Design review: a minibinder for an archaeal eL8/eL30/eS12/Gadd45 domain protein

The target was an archaeal protein containing a ribosomal protein eL8/eL30/eS12/Gadd45 domain, and the sequence used may cover only part of it.

Target sequence: MPEASQLAKILKDSMKGGKYLLGAKEVVSGMKGSRVILCTKSLPPRLGARVRSEAQRQEVPVVDLKATSSELARMLGRPFRVSVIALRSLGENELKQLQR

Starting binder, 78 residues: GEEKEIEKIINFVKNNEHDFEKQFGKLSELSEKEKKNVIREIYEKNKDFKSLSSSQKKEKGFLAIGRYRKRKKKKKKQ

Co-folded model of the target and the binder:
Amino acid sequence: MPEASQLAKILKDSMKGGKYLLGAKEVVSGMKGSRVILCTKSLPPRLGARVRSEAQRQEVPVVDLKATSSELARMLGRPFRVSVIALRSLGENELKQLQR
Amino acid sequence: GEEKEIEKIINFVKNNEHDFEKQFGKLSELSEKEKKNVIREIYEKNKDFKSLSSSQKKEKGFLAIGRYRKRKKKKKKQ
Repeated sequence: MPEASQLAKILKDSMKGGKYLLGAKEVVSGMKGSRVILCTKSLPPRLGARVRSEAQRQEVPVVDLKATSSELARMLGRPFRVSVIALRSLGENELKQLQR
Repeated sequence: GEEKEIEKIINFVKNNEHDFEKQFGKLSELSEKEKKNVIREIYEKNKDFKSLSSSQKKEKGFLAIGRYRKRKKKKKKQ
């Protein structure tokens, strides 16, 4: 898992083109084609189970972040908490970094 | 259509009411008409808005309704 500053850079760069989904419902319903799913430790277990079940079905890797949903929101400059993100555009090197 | 998407954006704001109120003010001070009109203005003034992803529309709508709420709060103080 990369350090917080490198994580922020990877997320911001991959999200520039609008190729991302925020929130458990959006991620579950639109997961097809995603490169990775990032789950915060604040993600409620019931929603986390739904995300992981869909990720298994779509064969999309899931990465567990140590950050809370509030910390992730602050990192991304969002004024609302972000519990899960799907990244639809991500380089292979960045994917490997996130999966460490 | 457009009205269904507007409802989705407003529901997103309602689902994140706590975060909204921490930054902008009480969401209950805005009528449904006010919230819908804010989003309709985005559609009218920003031709690219229609082509944004659902997540991007929700982000921009959240901020737009928030800015409107702050402006209303400032007017009330005067």

The site on the target comprised a strand (Tyr20, Leu21, Leu22), the loop residue Gly18, a helix bearing Lys25 and Glu26, and a loop running through Arg78, Pro79, Phe80 and Arg81. The binder met it with its first and third helices. Structures and outcomes alike were computed rather than measured, so every effect on binding is a prediction. Each mutant was made from, and compared with, the best design up to that point, called the working design.

1. The first mutant was p.Lys58Ile, in the binder's third helix, where the lysine had formed a salt bridge with target Glu26. Taken alone, this replacement was predicted to tighten binding. The isoleucine packed against Glu26, while binder Asn16 lost its contact with target Phe80. An exposed salt bridge often yields little once both charges have shed water, so a compact nonpolar side chain may have been the better value. The mutant became the working design.

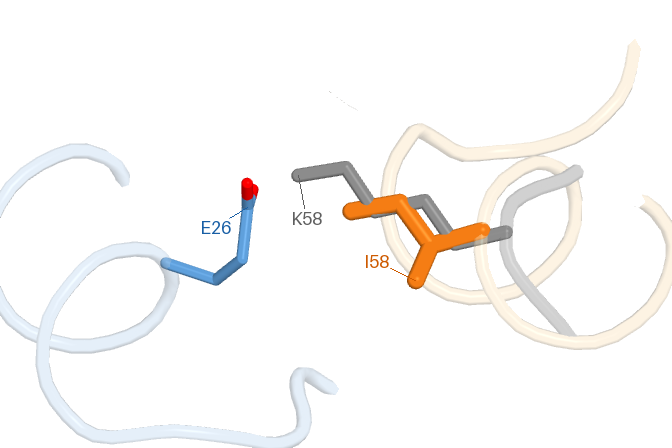
Binder p.Lys58Ile beside target Glu26, with the old side chain in gray, the new one in orange and target residues in blue. Each close-up shows one of several predicted models, with close polar atoms joined by dashes; the discussion ignores those that don't recur across predictions.

2. Replacement p.Asp19Asn altered a first-helix residue that lay against target Phe80 and Arg81, forming a salt bridge with Arg81 and a hydrogen bond to its backbone. The computed result was a large loss of binding relative to the working design. The mutant could not be placed reliably on the target. Asparagine is nearly the same size as aspartate but neutral, which suggested that the charge mattered. Asp19 stayed.

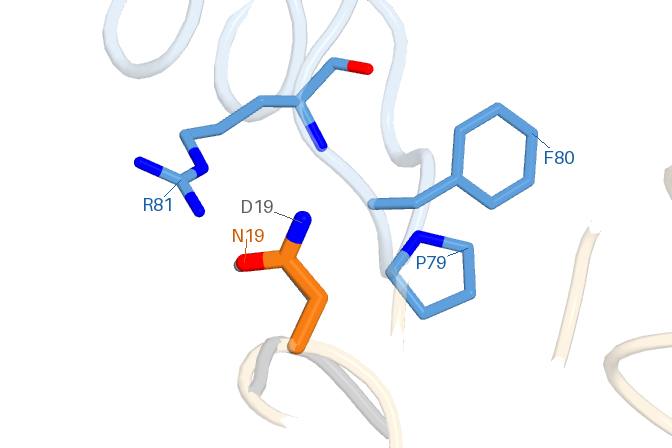
Replacement p.Asp19Asn, overlaid on the earlier design's pose, with target Pro79, Phe80 and Arg81.

3. In p.Phe62Ser, the binder gave up a third-helix ring that had rested on target Pro79 and Phe80. With serine in place, it was expected to bind more loosely. No dependable model of the complex emerged, but a small polar side chain would presumably leave those nonpolar rings uncovered. The replacement was dropped.

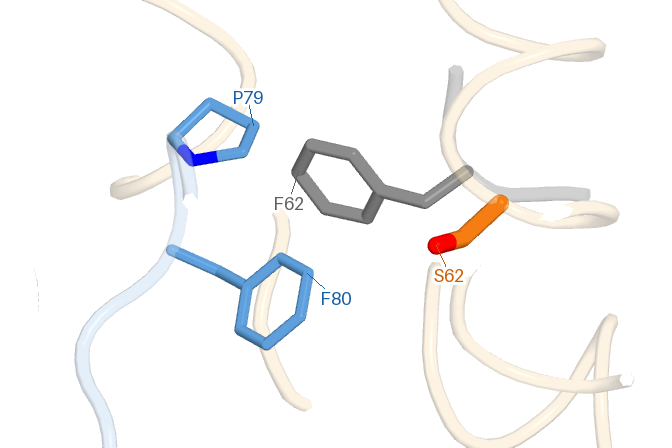
Replacement p.Phe62Ser next to target Pro79 and Phe80.

4. Mutant p.Phe62Trp put a larger ring in place of the same phenylalanine on target Pro79 and Phe80. Carrying it, the binder was predicted to be far weaker than the working design, and its position on the target was uncertain. Together with the serine result, this implied a space fitted to phenylalanine, with little room for more. Phe62 was retained.

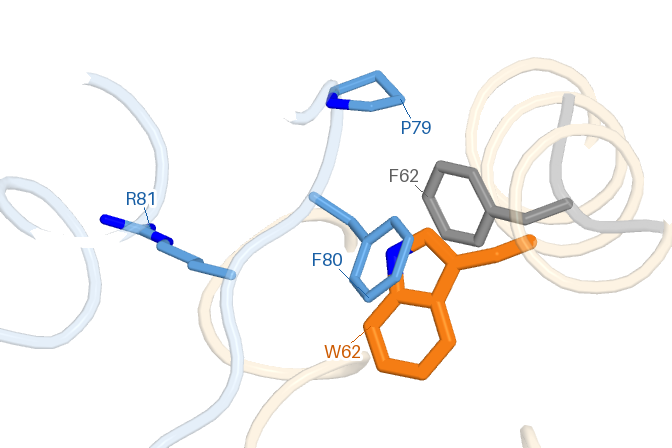
Replacement p.Phe62Trp with target Pro79, Phe80 and Arg81.

5. Replacement p.Asp19Phe exchanged the aspartate that paired with target Arg81 and touched Phe80 for an aromatic residue. Set against the working design, its modelled binding was judged much worse, and no trustworthy pose was found. A ring could in principle stack on either neighbor, but like asparagine it lacks the negative charge that Arg81 appeared to need. It was not kept.

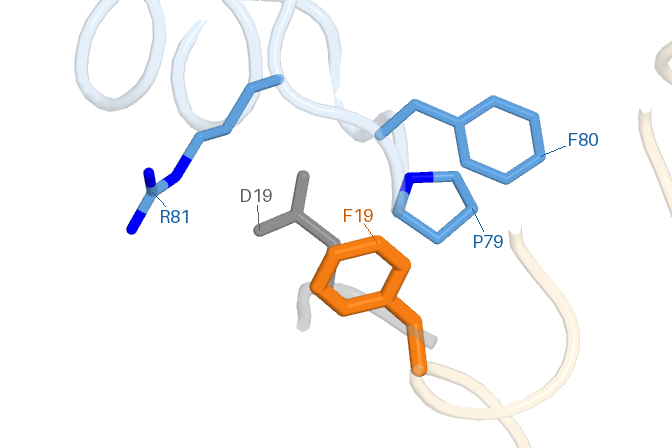
Replacement p.Asp19Phe near target Pro79, Phe80 and Arg81.

6. Mutant p.Gln56His changed a third-helix glutamine that lay against target Gly18. As a result, predicted affinity fell. The binding geometry was left unresolved, so the cause was unclear, although a rigid ring may settle against the loop backbone less easily than a flexible amide. The glutamine remained.

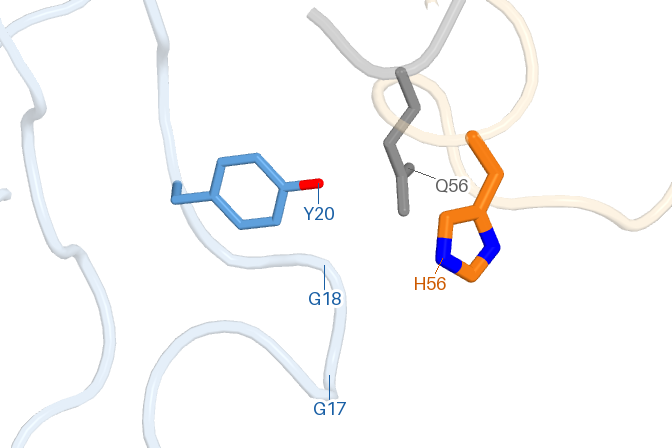
Replacement p.Gln56His beside target Gly17, Gly18 and Tyr20.

7. The pair p.Lys8Leu/p.Gln56Gly replaced a first-helix lysine that only grazed target Glu26 and the glutamine on target Gly18. Taken together, these were predicted to bind far less tightly than the working design, with no reliable placement. Glycine removes the side chain and tends to destabilize helices, while leucine removes a positive charge near Glu26. Either could have been responsible, and neither was carried forward.

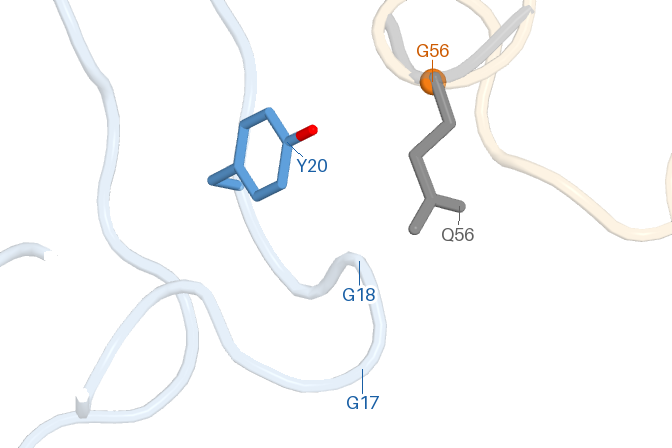
The p.Gln56Gly replacement of this pair, with target Gly17, Gly18 and Tyr20.

8. Replacement p.Phe12Leu concerned a first-helix ring that packed against target Phe80. When binding was modelled, the result was a large loss, and the complex could not be predicted with confidence. Leucine is also hydrophobic, so the position probably called for the reach or flat face of phenylalanine as well. The working design was unchanged.

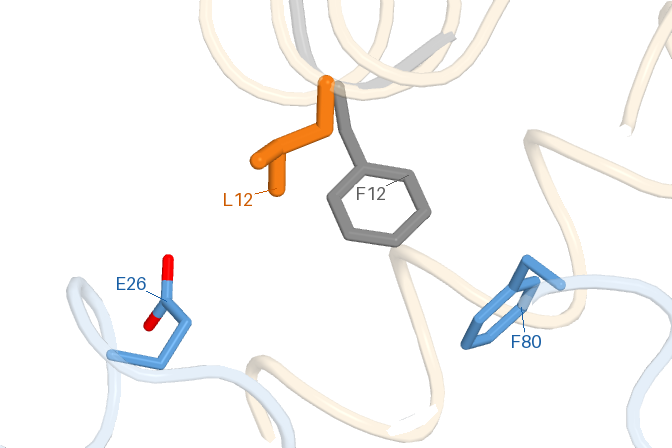
Replacement p.Phe12Leu, superimposed on the earlier design's pose, with target Glu26 and Phe80.

9. Mutant p.Phe12Glu/p.Gln56Glu placed acids at the residues that had touched target Phe80 and Gly18, respectively. With both in place, the binder was expected to hold the target much more loosely, and it found no convincing pose. Losing the Phe12 ring might have sufficed, given the leucine result, but the share due to Glu56 could not be separated. Both were discarded.

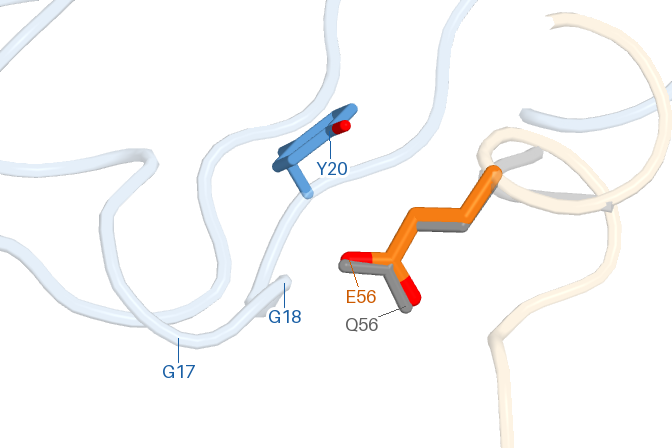
The p.Gln56Glu replacement of this pair, laid onto the earlier design's pose, with target Gly17, Gly18 and Tyr20.

10. The pair p.Phe24Tyr/p.Glu32Lys altered residues in the binder's first and second helices, neither of which had been in steady contact with the target. Carrying both, the binder was predicted to be stronger than the working design. Tyr24 just brushed target Pro79, and Lys32 still made no lasting contact. So little contact did not explain the gain, and neither replacement could be credited alone. Both entered the working design.

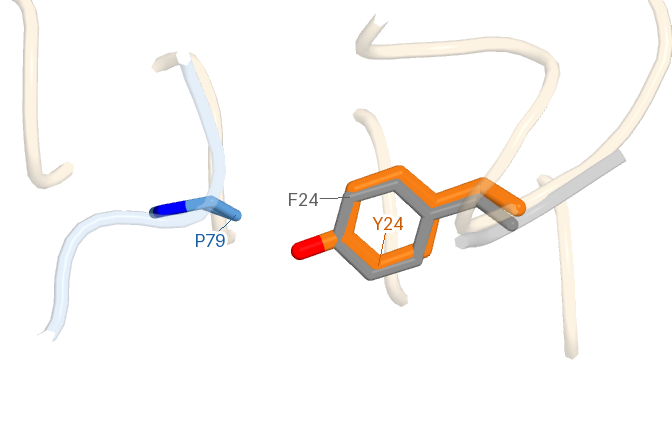
The p.Phe24Tyr replacement of this pair, near target Pro79.

11. Replacement p.Ser55Thr added a methyl group to a third-helix serine that was then lying against target Tyr20. Compared with the working design, its computed binding was about equivalent. The threonine packed along target Tyr20, Leu21 and Leu22, but binder Ser53 lost a hydrogen bond to the backbone of target Gly18, and binder Gln56 lost its packing there. The gains and losses may have cancelled, and the working design kept its serine.

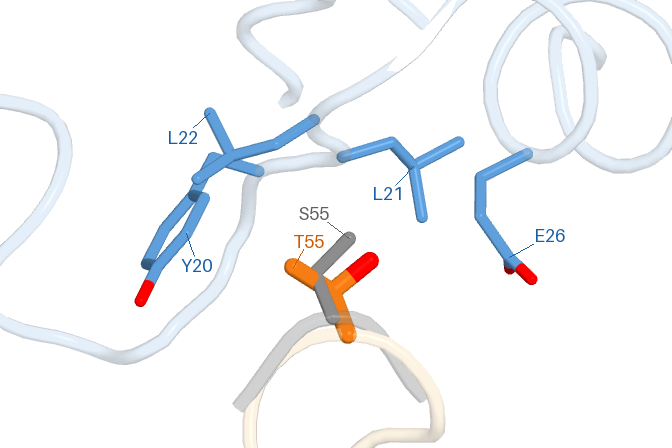
Replacement p.Ser55Thr with target Tyr20, Leu21, Leu22 and Glu26.

12. Mutant p.Ile58Glu replaced the isoleucine, which by this stage only lightly touched target Glu26. As a result, predicted affinity was reduced. The new carboxylate sat close to that of Glu26, and repulsion between like charges was the likely cost. Ile58 was kept.

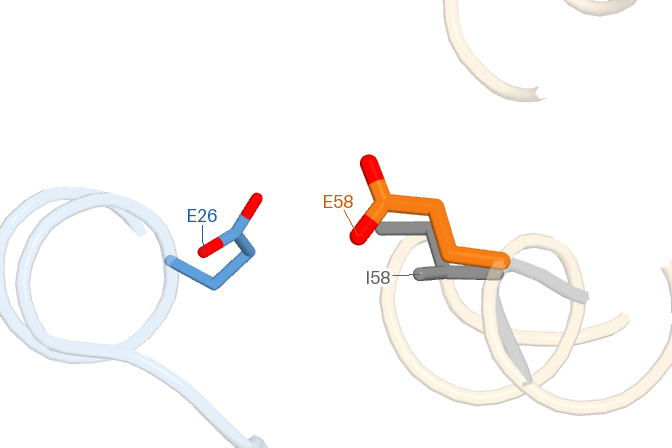
Replacement p.Ile58Glu beside target Glu26.

13. Replacement p.Glu59Tyr removed a third-helix glutamate that hydrogen-bonded to target Tyr20, packed against Tyr20 and Phe80, and formed a salt bridge with Arg78. On its own, it was predicted to bind less tightly than the working design. The tyrosine lay on target Arg78, Pro79 and Phe80, but the salt bridge and hydrogen bond were gone. The new packing apparently did not make up for them, and the mutant was set aside.

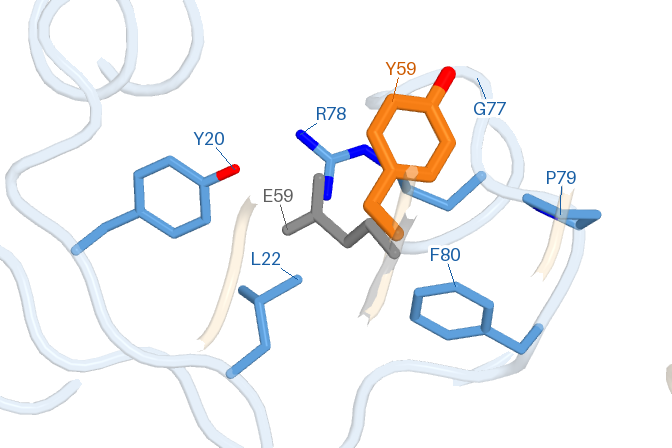
Replacement p.Glu59Tyr among target Tyr20, Leu22, Arg78, Pro79 and Phe80.

14. Mutant p.Ile58Lys restored the original lysine in place of the isoleucine at the edge of target Glu26. Modelling returned a large loss of binding, with no well-defined pose. The direction agreed with the first mutant, though the contacts did not explain the size. With both an acid and a base faring worse, position 58 seemed to prefer an uncharged side chain, and isoleucine stayed.

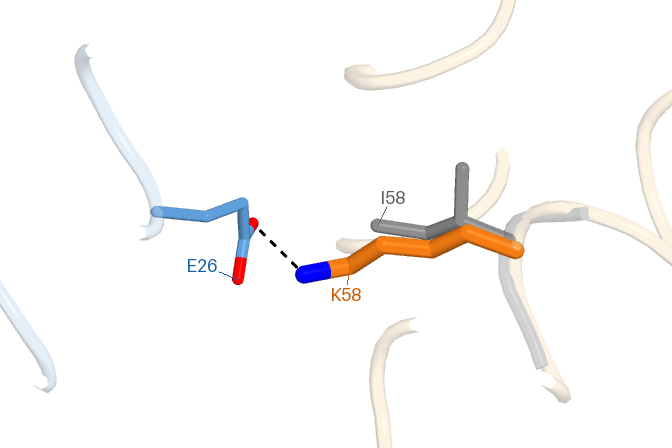
Replacement p.Ile58Lys next to target Glu26.

15. Replacement p.Glu59Gln neutralized the glutamate that linked target Tyr20 and Arg78 and touched Phe80. Once it was made, the binder was expected to bind far more loosely, and its placement became unreliable. Glutamine keeps the shape of glutamate, so the charge facing Arg78 was probably important. Tyrosine, also neutral, may have lost less because its ring offered some packing in return. Glu59 was retained.

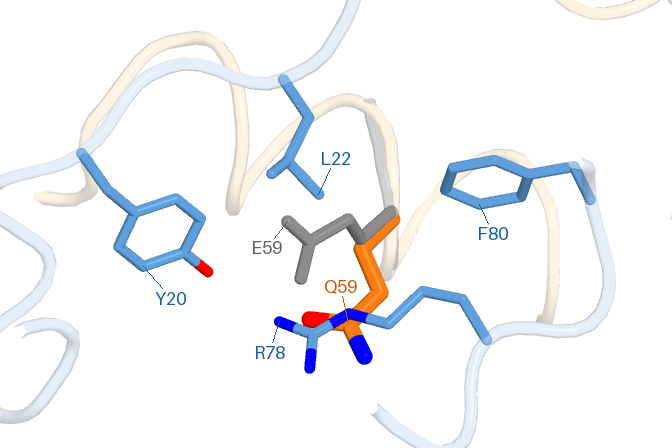
Replacement p.Glu59Gln, overlaid on the earlier design's pose, with target Tyr20, Leu22, Arg78 and Phe80.

16. Mutant p.Asn15Asp changed a first-helix asparagine that made only marginal contact with target Lys25. Carrying the aspartate, the binder was predicted to be stronger than the working design. Asp15 formed a salt bridge with Lys25, so the gain plausibly came from adding a complementary charge with almost no change in shape. This became the working design.

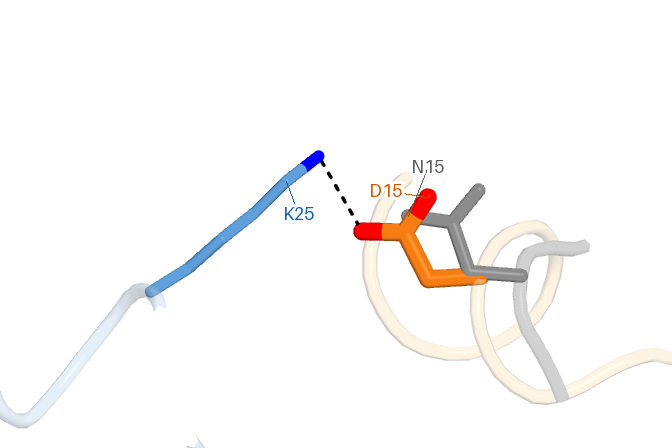
Replacement p.Asn15Asp beside target Lys25.

17. Replacement p.Ser55Thr was tried again, now with Asp15 present and with the serine packing on target Tyr20 and hydrogen-bonding to the backbone of Leu22. Against the working design, its modelled binding was judged better. Thr55 again packed along target Tyr20, Leu21 and Leu22, and this time it also hydrogen-bonded to Glu26, including through backbone, while binder Glu59 lost its packing on target Phe80. The bonds to Glu26 may account for the difference from the earlier attempt, suggesting that a replacement's value can depend on its background. Thr55 was carried forward.

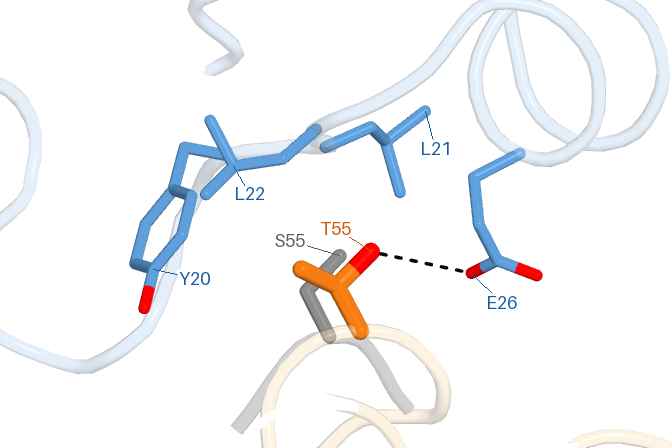
Replacement p.Ser55Thr in the Asp15 background, with target Tyr20, Leu21, Leu22 and Glu26.

18. The pair p.Phe12Tyr/p.Gln56Tyr replaced the ring on target Phe80 and a glutamine that by then only skimmed target Gly18 and Tyr20. As a result, predicted affinity dropped sharply, and no credible pose was obtained. A hydroxyl at position 12 may have been hard to bury, or a ring at 56 too bulky, but the two effects could not be told apart. Neither was kept.

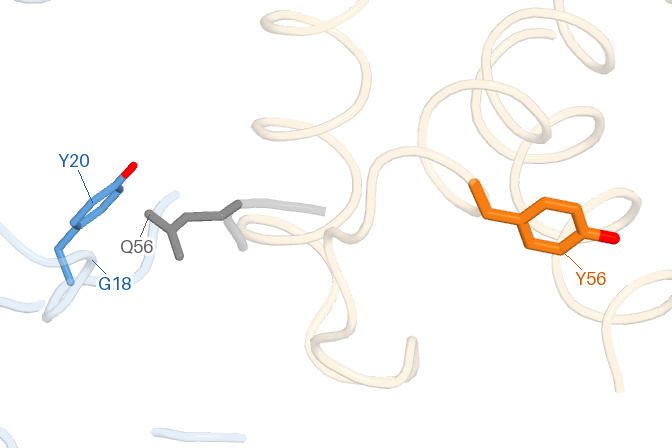
The p.Gln56Tyr replacement of this pair, superimposed on the earlier design's pose, with target Gly18 and Tyr20.

The best design overall was mutant 17, which differed from the start by p.Asn15Asp/p.Phe24Tyr/p.Glu32Lys/p.Ser55Thr/p.Lys58Ile. It was predicted to bind far better than the starting binder, and its interface was modelled with confidence.

Final binder: GEEKEIEKIINFVKDNEHDFEKQYGKLSELSKKEKKNVIREIYEKNKDFKSLSSTQKIEKGFLAIGRYRKRKKKKKKQ

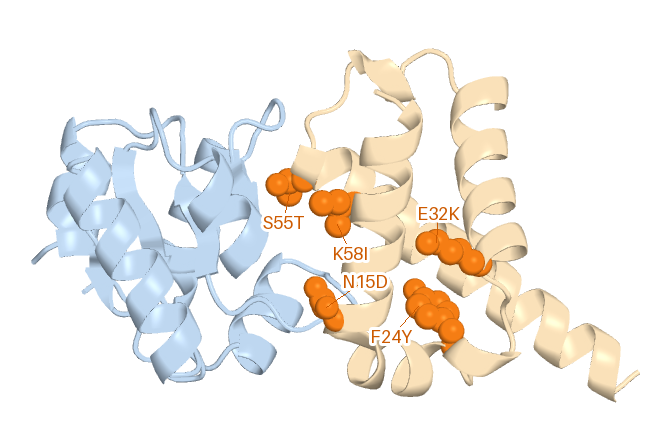
The whole final complex, with the target in pale blue, the binder in pale orange and the side chains that differ from the start as orange spheres.

For this target, the predictions favored a nonpolar core around its Pro79 and Phe80, supplied by binder Phe12, Phe62 and Leu63. Phenylalanine was preferred to leucine at position 12, and to both serine and tryptophan at 62, while Leu63 was never varied. Around that core they favored acids facing the target's basic residues: binder Asp19 against Arg81, Glu59 against Arg78 and Tyr20, and Asp15 against Lys25. The matching neutral amide was predicted to bind worse at each of these positions.

Along the target's strand and Glu26, the predictions favored binder Thr55, at least with Asp15 present, and nonpolar Ile58. Binder Ser54 and Lys8 completed that side of the final model, with a hydrogen bond and a salt bridge to Glu26, respectively. Gln56 was best left beside target Gly18, although only histidine was tested there alone, and Tyr24 and Lys32 were supported only as a pair. The changes to avoid, as modelled, were neutralizing the acids, resizing the phenylalanines and placing either charge at position 58.